# Fitting an antibody to a loop of a FeoA-like domain

How does an antibody grip a nonpolar loop surrounded by charge? It must shield leucine and proline from water, offer partners to the backbone groups it buries, and accommodate nearby lysine, arginine and aspartate side chains. This is the problem posed by our target, a ferrous iron transporter FeoA-like domain-containing protein from the Terrabacteria group.

Target sequence: MMTFAELKKGMSARIVEVPSVGDDHRRLMEMGLVKNTEFRVIKVAPLGDPIEIDLRGYRLCLRKQEMTGFGVEVF

Starting antibody Fv: VH: QVELVQSGAEVKKPGESLKISCKGSGYSLTDSRVGWVRQAPGKGLEWMGEILPLDGFIEYSPSFQGQVTISADKSISTAYLQWSSLKASDTAMYYCARDEKDIHGYAYWGQGTLVTVSS VL: DIALTQPASVSGSPGQSITISCTGTSSDIDLPLHVSWYQQHPGKAPKLMIYEDSKRPSGVSNRFSGSKSGNTASLTISGLQAEDEADYYCSSLGKNFSILVFGGGTKLTVL

The two are predicted to dock like this:
């Protein structure tokens, strides 16, 4: 299991762990970042943050800090 | 502690090739990003691009895409900036710089390599 | 195509506070983003003073603070000292977060 922050451009990953409670985490979950969701890393900005992903055709640009506590698995 | 040591000053003629280096001293962090920054005489800083030596992924500034090659040899903790054919307008100071874990900014800078291109 | 506009020069007296601005010229949402500030003394490499808009690296005096409001980032130096005389550059991510952009730089003079 990896953290979101460790992902590199071109990886495909699946959410395997989500953090508990918090308004920030609820917003992310409403955008589709829930357990078993698959996504692909499209790019990592200069200096490594933010990270842009493709979530089943939908593009999200996510800060490493807001993804704290999410566990992922690369496939 | 972490230090970036760049290769020495270069005096070249237009049309010549050049490869300059930036070596990390001690332990080099494989997840550290290395950027190249140009500063023409009396001018400001210009970001040229950035490489992550771990996987070799490079981002170039559009102004420098196709004009230079950025590369790295992670086995010797060294990043490179290379020209196939120098122009007089390439005269500048060239800095390498890198981040530090969890610092999203260029925390460490090399001493600079002065490149002079003249007839 | 993103540009960061800084005043060409600012000046202050020892002990005063001064502020250097860095304004994005794009109408795009959320720019400038991940603003950093670099100090450069003549003949020396730049030094990172502020990253992620307002954070200070270890070893940087708390006299230096960063902030951002709308499309303008600011570097504030309190208790101005002679050694603060230098050029100051802001940086930001560019459009689509694929590149990094530096501002044109500000020369700070301590009178």
């Amino acid at each position: 299991m990896m953290t979101f922050a460790e992902l590199k451009k071109g990886m495909s990953a699946r959410i395997v762990e989500v953090p508990s409670v918090g308004d920030d985490h609820r917003r992310l979950m409403e955008m589709g970042l829930v357990k078993n969701t698959e996504f692909r890393v499209i790019k990592v900005a200069p200096l490594g943050d933010p990270i842009e992903i493709d979530l089943r055709g939908y593009r999200l640009c996510l800060r490493k800090q807001e993804m704290t506590g999410f566990g992922v698995e690369v496939f | 502690q972490v230090e970036l040591v760049q290769s020495g000053a270069e005096v070249k003629k237009p049309g010549e090739s050049l490869k300059i280096s930036c070596k990390g001293s001690g332990y080099s962090l494989t997840d550290s990003r290395v950027g190249w920054v140009r500063q023409a005489p009396g001018k400001g800083l210009e970001w040229m691009g950035e490489i992550l030596p771990l996987d070799g992924f490079i981002e170039y500034s559009p102004s420098f895409q196709g004009q230079v090659t950025i590369s790295a040899d992670k086995s010797i903790s060294t990043a490179y900036l290379q020209w196939s054919s120098l122009k007089a307008s390439d005269t500048a100071m060239y800095y390498c710089a890198r981040d530090e874990k969890d610092i999203h900014g260029y925390a460490y800078w090399g001493q600079g390599t002065l490149v002079t291109v003249s007839s | 195509d993103i540009a960061l506009t800084q005043p060409a020069s600012v000046s202050g007296s020892p002990g005063q506070s001064i502020t250097i601005s860095c304004t994005g010229t794009s109408s795009d949402i959320d720019l400038p983003l991940h603003v950093s500030w670099y100090q450069q003394h003549p003949g020396k490499a730049p030094k990172l003073m502020i990253y992620e808009d307002s954070k200070r690296p270890s070893g940087v005096s708390n006299r230096f603070s960063g902030s951002k409001s709308g499309n303008t980032a600011s570097l504030t130096i309190s208790g101005l000292q002679a050694e603060d005389e230098a050029d100051y550059y802001c940086s930001s991510l560019g459009k689509n977060f694929s590149i990094l952009v530096f501002g044109g730089g500000t020369k700070l003079t301590v009178l």

All structures and outcomes here are computed rather than measured. Numbering is sequential along each chain. Antibody residues are marked VH or VL, and unmarked residues belong to the target.

The site centers on the target loop A45–P46–L47–G48–D49–P50, with K8, K9, K43, C61 and R63 nearby. Each candidate is built on and compared with the incumbent, the best design so far.

## 1. VH R33Q + VL L33Y

With VH R33Q + VL L33Y, the predicted association with the target seems to hold. VH R33 rests against L47 and G48, whereas glutamine hydrogen-bonds to both backbones and still touches L47. VL Y33 turns a glancing contact with P50 into a fuller one. Together the added contacts bring no clear gain, and the starting design remains the incumbent.

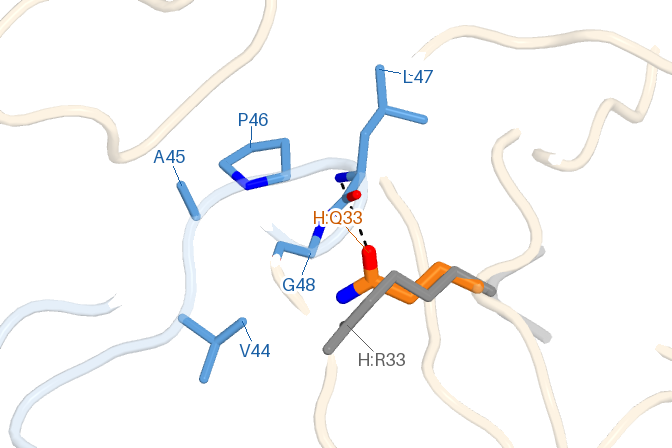
VH R33Q beside target V44 to G48, with the old side chain gray, the new one orange and the target blue. The close-ups each come from a single predicted structure, whose polar contacts are dashed; a bond that most other predictions lack is treated as absent in the text.

## 2. VH R33K + VH H104L

If VH R33K + VH H104L is engineered into the binder, the target is predicted to find it a far looser partner. In the incumbent, VH R33 covers L47 and G48, while VH H104 hydrogen-bonds to the L47 backbone and leans on D49. A leucine side chain cannot make that bond, but the candidate has no reliable bound structure, and either substitution could be responsible. Neither is kept.

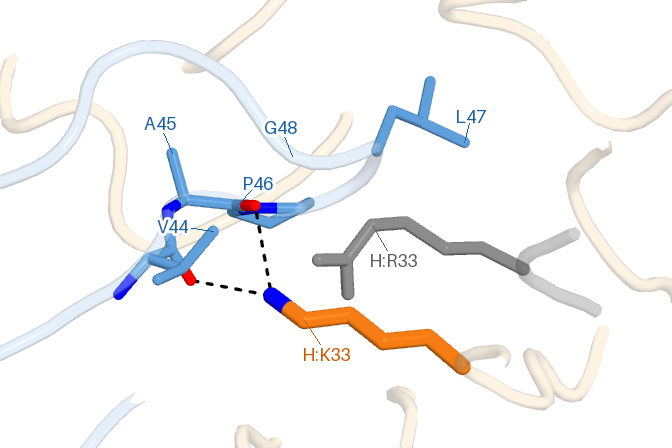
VH R33K beside target V44 to G48.

## 3. VH F57E

The modelled interaction between the target and the VH F57E variant is essentially unaffected. Glutamate lies against K9 as phenylalanine does, forming no salt bridge despite its complementary charge. Elsewhere, hydrogen bonds from VH H104 to the L47 backbone and from VL H34 to R63 disappear. The aromatic ring appears dispensable, but the incumbent stays.

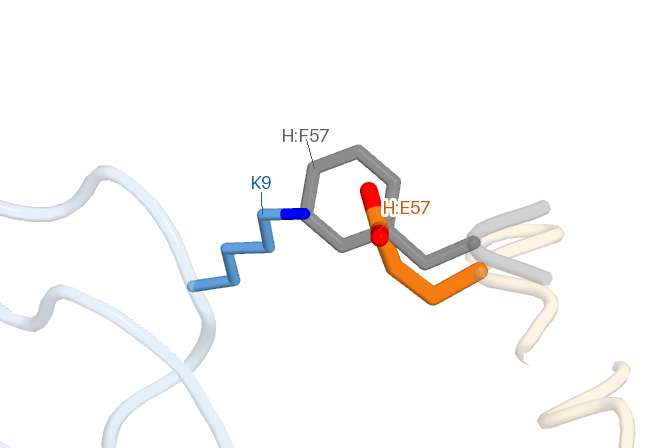
VH F57E beside target K9.

## 4. VH H104R + VL S98T

Assuming the binder acquires VH H104R + VL S98T, the complex is expected to be far less stable. The original histidine meets the L47 backbone and D49, and the serine hydrogen-bonds to K43. Threonine retains a hydroxyl, so the long, charged arginine is the more drastic change, but without a trustworthy structure the cause remains open. Both substitutions are dropped.

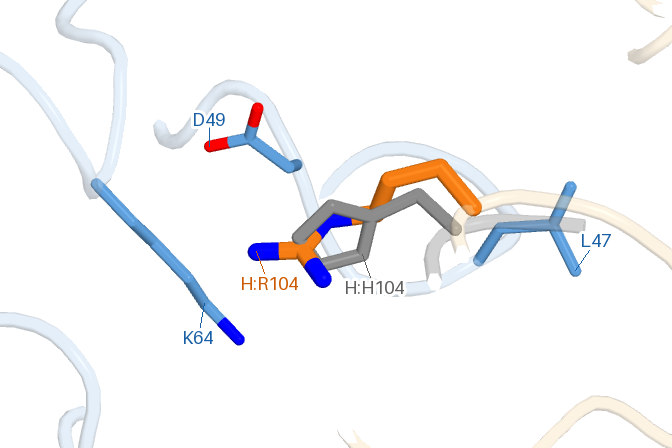
VH H104R beside target L47, D49 and K64.

## 5. VH R33H

In the predictions, the VH R33H variant looks like a better binder than the incumbent. Histidine keeps the contact with L47 and gives up G48. VH D99 and VH H104 now press on L47 too, and the latter shifts its backbone hydrogen bond from L47 to P46. The VH L52 contact with K8 and the VL E52 salt bridge to R63 are lost. A compact ring may let its neighbors close around the target leucine. This candidate becomes the incumbent.

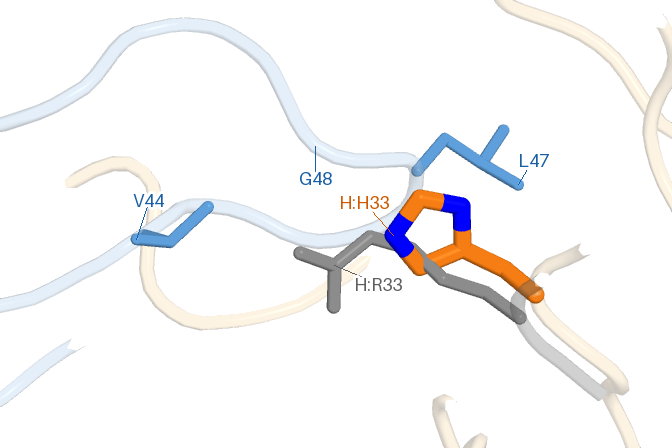
VH R33H beside target V44, L47 and G48.

## 6. VH G105A + VL N96D

With VH G105A + VL N96D, the computed association seems to improve. Direct contacts do not explain why: VH 105 still only grazes L47, and VL 96 keeps its backbone hydrogen bond to K43. Alanine may stiffen CDR-H3, and aspartate may complement the lysine's charge. Elsewhere, VL L31 reaches C61 and the VL P32 backbone bonds to R63, while VH H104 regains its L47 backbone bond and sheds other loop contacts. Both substitutions carry forward.

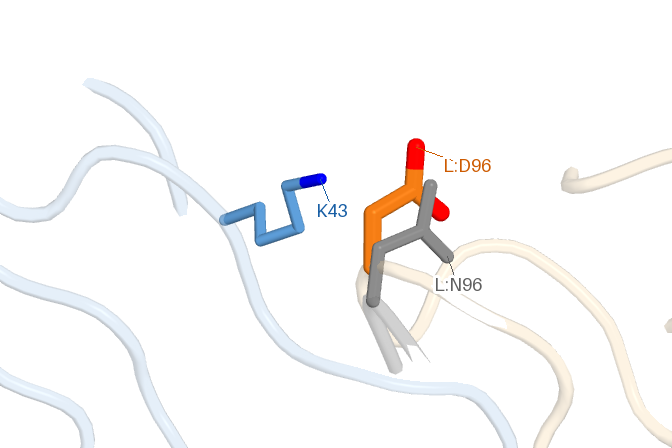
VL N96D beside target K43.

## 7. VH L54D + VH D99T

Once VH L54D + VH D99T is introduced, the target is predicted to find the binder a tighter partner. VH L54 hardly reaches K8, whereas aspartate lies against it and forms a salt bridge. VH T99 preserves the contact with L47 while removing a charge beside that nonpolar side chain. VH H33 also gains G48, and VH L52 recovers K8. Either substitution could account for the gain, and both join the incumbent.

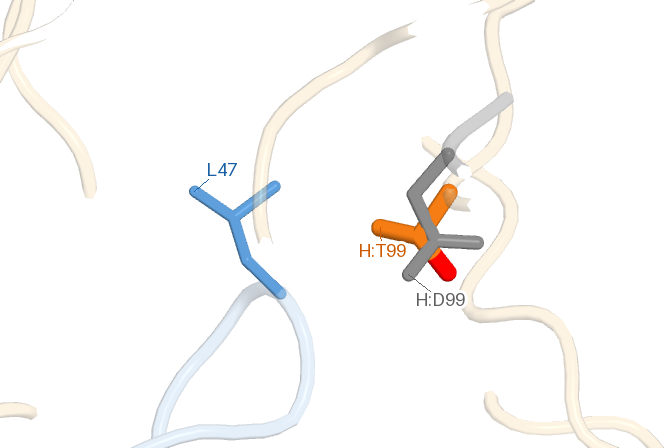
VH D99T beside target L47.

## 8. VH H33R + VH H104P

The predicted interaction between the target and the VH H33R + VH H104P variant is little changed. Arginine covers L47 and G48 as histidine does. Proline retains D49 but lets go of L47 and K64. The K8 salt bridge passes from VH D54 to VH D31, and VL E52 approaches the like-charged D49. Histidine at VH 104 thus appears replaceable in this combination, although the incumbent stands.

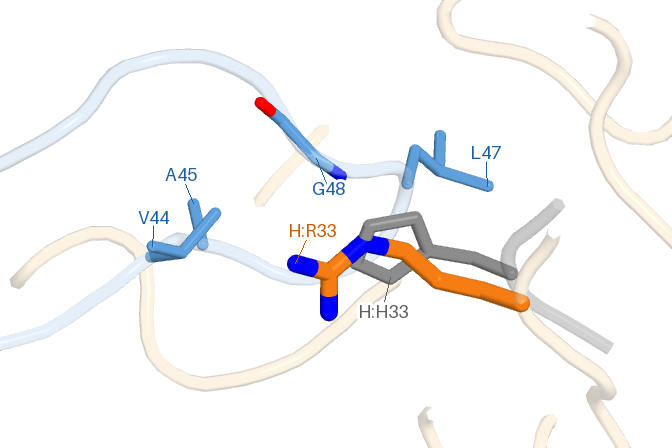
VH H33R beside target V44, A45, L47 and G48.

## 9. VH E50Y + VL D96Q

Should the binder acquire VH E50Y + VL D96Q, the complex is expected to be much less stable. VH E50 touches P46 and hydrogen-bonds to the L47 backbone. Tyrosine still touches P46 but bonds to the V44 backbone instead, and VH L52 and VH D54 no longer nestle against K8. VL Q96 keeps the backbone bond to K43 without the negative charge. The lost anchor on L47 is a plausible cause, though not an isolated one. The pair is rejected.

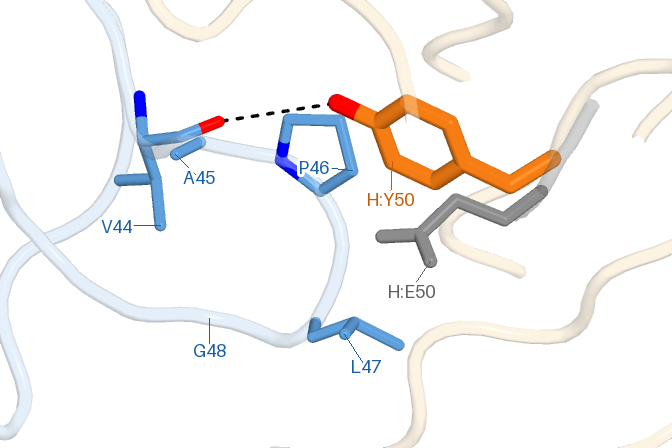
VH E50Y beside target V44 to G48.

## 10. VH H33Y + VH F57W

As modelled, the VH H33Y + VH F57W variant looks like a far worse binder than the incumbent. The larger rings keep the same partners: L47 and G48 for VH 33, and K9 for VH 57. VH D54 loses its hold on K8, though VH D31 supplies another salt bridge and VL H34 engages D49. These exchanges hardly explain so large a decline, which may reflect crowding. The incumbent is retained.

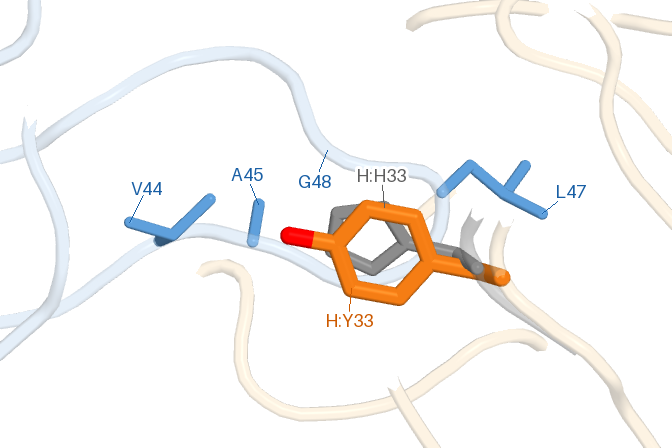
VH H33Y beside target V44, A45, L47 and G48.

## 11. VH F57N + VH E59D

With VH F57N + VH E59D, the predicted association seems to improve. Asparagine only brushes K9, where phenylalanine makes fuller contact. VH D59 skims V44 as well as the P46 that glutamate grazes, and the VH D54 salt bridge to K8 disappears. The contacts offer no clear reason for the gain, although smaller polar groups may suit this edge of the site. Both substitutions carry forward.

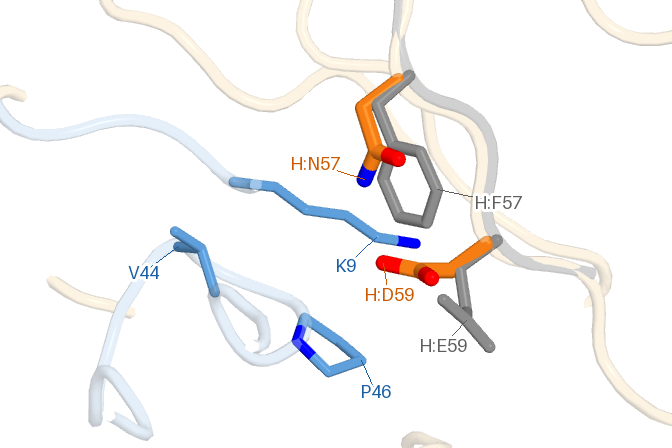
VH F57N + VH E59D beside target K9, V44 and P46.

## 12. VH H33K + VL L100W

If VH H33K + VL L100W is built into the binder, the target is expected to find it a much looser partner. VH H33 and VL L100 both touch L47 in the incumbent, and the histidine also covers G48. Lysine would bring charge to this pocket, and tryptophan much more bulk. Either might exclude the target leucine, but the candidate cannot be placed with confidence. Neither substitution is kept.

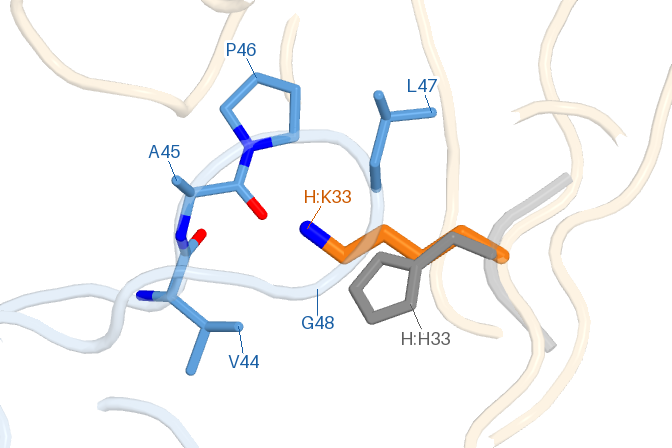
VH H33K, laid onto the earlier design's pose, beside target V44 to G48.

## 13. VH E50D + VH Y106V

The computed interaction between the target and the VH E50D + VH Y106V variant suffers greatly. No dependable complex emerges, so we reason from the old contacts. Aspartate may be too short to reach the L47 backbone as VH E50 does, and valine removes the broad ring that VH Y106 sets against L47. The incumbent keeps both original residues.

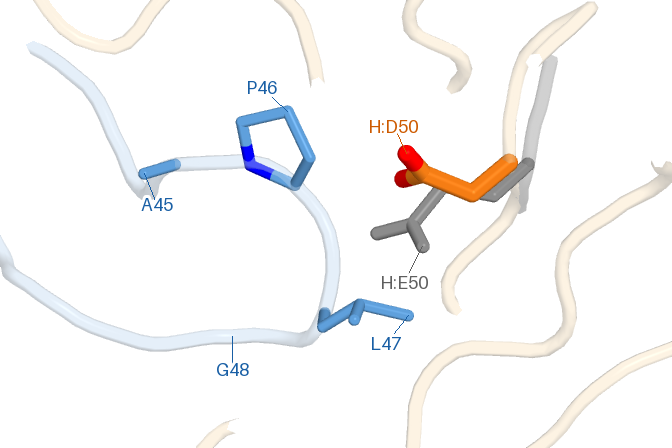
VH E50D beside target A45 to G48.

## 14. VH H104L + VH A105I

Assuming the binder acquires VH H104L + VH A105I, the complex is predicted to be far less stable. Leucine removes the polar ring from a position that meets D49 and the L47 backbone. Isoleucine puts a branched side chain where alanine just grazes L47. The pair may distort CDR-H3, but the bound arrangement is too uncertain to tell. Both are discarded.

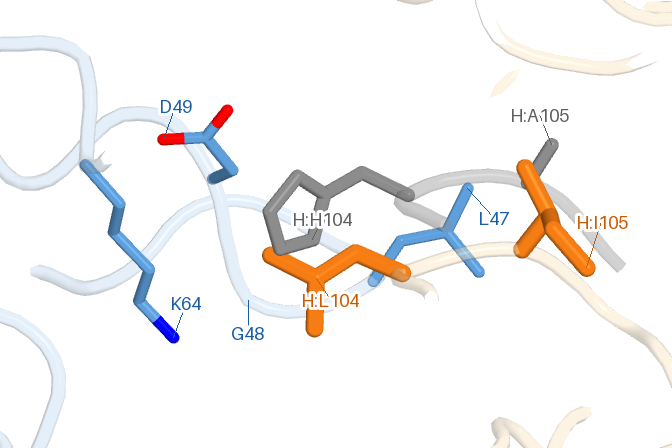
VH H104L + VH A105I beside target L47, G48, D49 and K64.

## 15. VH N57E + VL F97E

The VH N57E + VL F97E variant looks, by prediction, like a worse binder than the incumbent. VH E57 turns a faint contact with K9 into a salt bridge. However, VL F97 covers both P50 and C61, whereas its replacement reaches only P50, and VL L31 loses P50, C61 and R63. Since glutamate at VH 57 is tolerated in candidate 3, the likelier cause is the charge placed on this nonpolar patch. The incumbent stays.

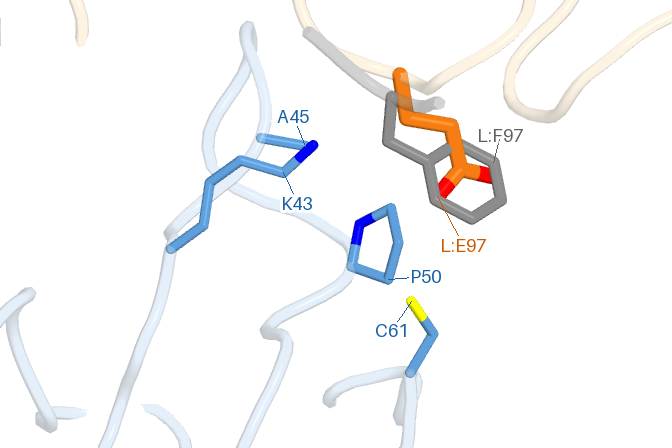
VL F97E beside target K43, A45, P50 and C61.

## 16. VL L93Y

With VL L93Y, the modelled association seems to deteriorate. Leucine sits against P46. Tyrosine keeps that contact, adds L47 and hydrogen-bonds to the backbones of P46 and D49, so lost contacts do not explain the decline. Fitting a large ring and burying its hydroxyl may cost more than the new bonds return. The substitution is not kept.

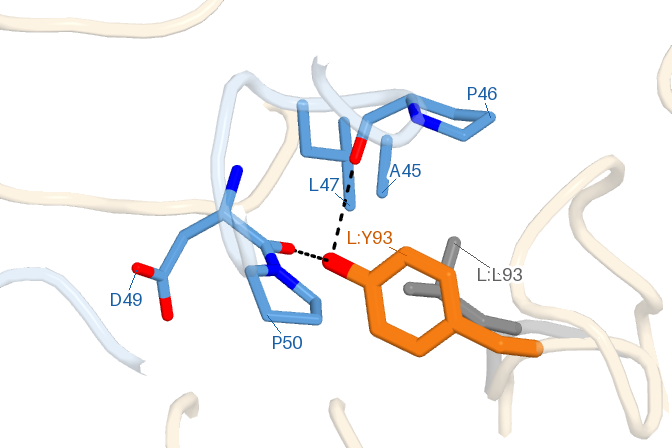
VL L93Y beside target A45, P46, L47, D49 and P50.

## The resulting design

Candidate 11 is the best of the series, with predicted binding far better than that of the starting design and a confidently modelled interface. It carries VH R33H + L54D + F57N + E59D + D99T + G105A, together with VL N96D.

Final sequence: VH: QVELVQSGAEVKKPGESLKISCKGSGYSLTDSHVGWVRQAPGKGLEWMGEILPDDGNIDYSPSFQGQVTISADKSISTAYLQWSSLKASDTAMYYCARTEKDIHAYAYWGQGTLVTVSS VL: DIALTQPASVSGSPGQSITISCTGTSSDIDLPLHVSWYQQHPGKAPKLMIYEDSKRPSGVSNRFSGSKSGNTASLTISGLQAEDEADYYCSSLGKDFSILVFGGGTKLTVL

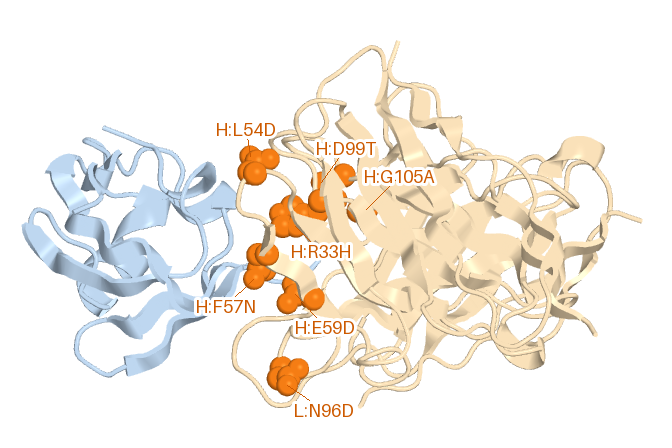
The whole final complex, with the target pale blue, the binder pale orange and side chains that differ from the start as orange spheres.

## What this target wants

The predictions favor a close-fitting, largely nonpolar pocket for target P46 and L47. VH W47 and VL L93 meet the proline, while VH H33, VH T99, VH Y106 and VL L100 surround the leucine. VH E50 and VH H104 provide polar partners for the L47 backbone. Histidine outranks arginine at VH 33 in a direct comparison. At VH 104, proline is tolerated in one pairing, whereas every pair containing leucine or arginine there fares badly.

Around the pocket, the predictions favor nonpolar cover for P50 and C61 from VL L31 and VL F97. Small polar or acidic groups suit the target lysines: VH D54 near K8, VH N57 near K9, and VL D96 and VL S98 near K43. Most of these preferences rest on paired substitutions, so individual credit is uncertain.

The computed results argue against extra bulk at VL 93 and, more tentatively, against tryptophan at VL 100, lysine or tyrosine at VH 33, charge at VL 97, and replacing VH E50 or VH Y106. They favor preserving the fit around the loop over adding hydrogen bonds or salt bridges for their own sake.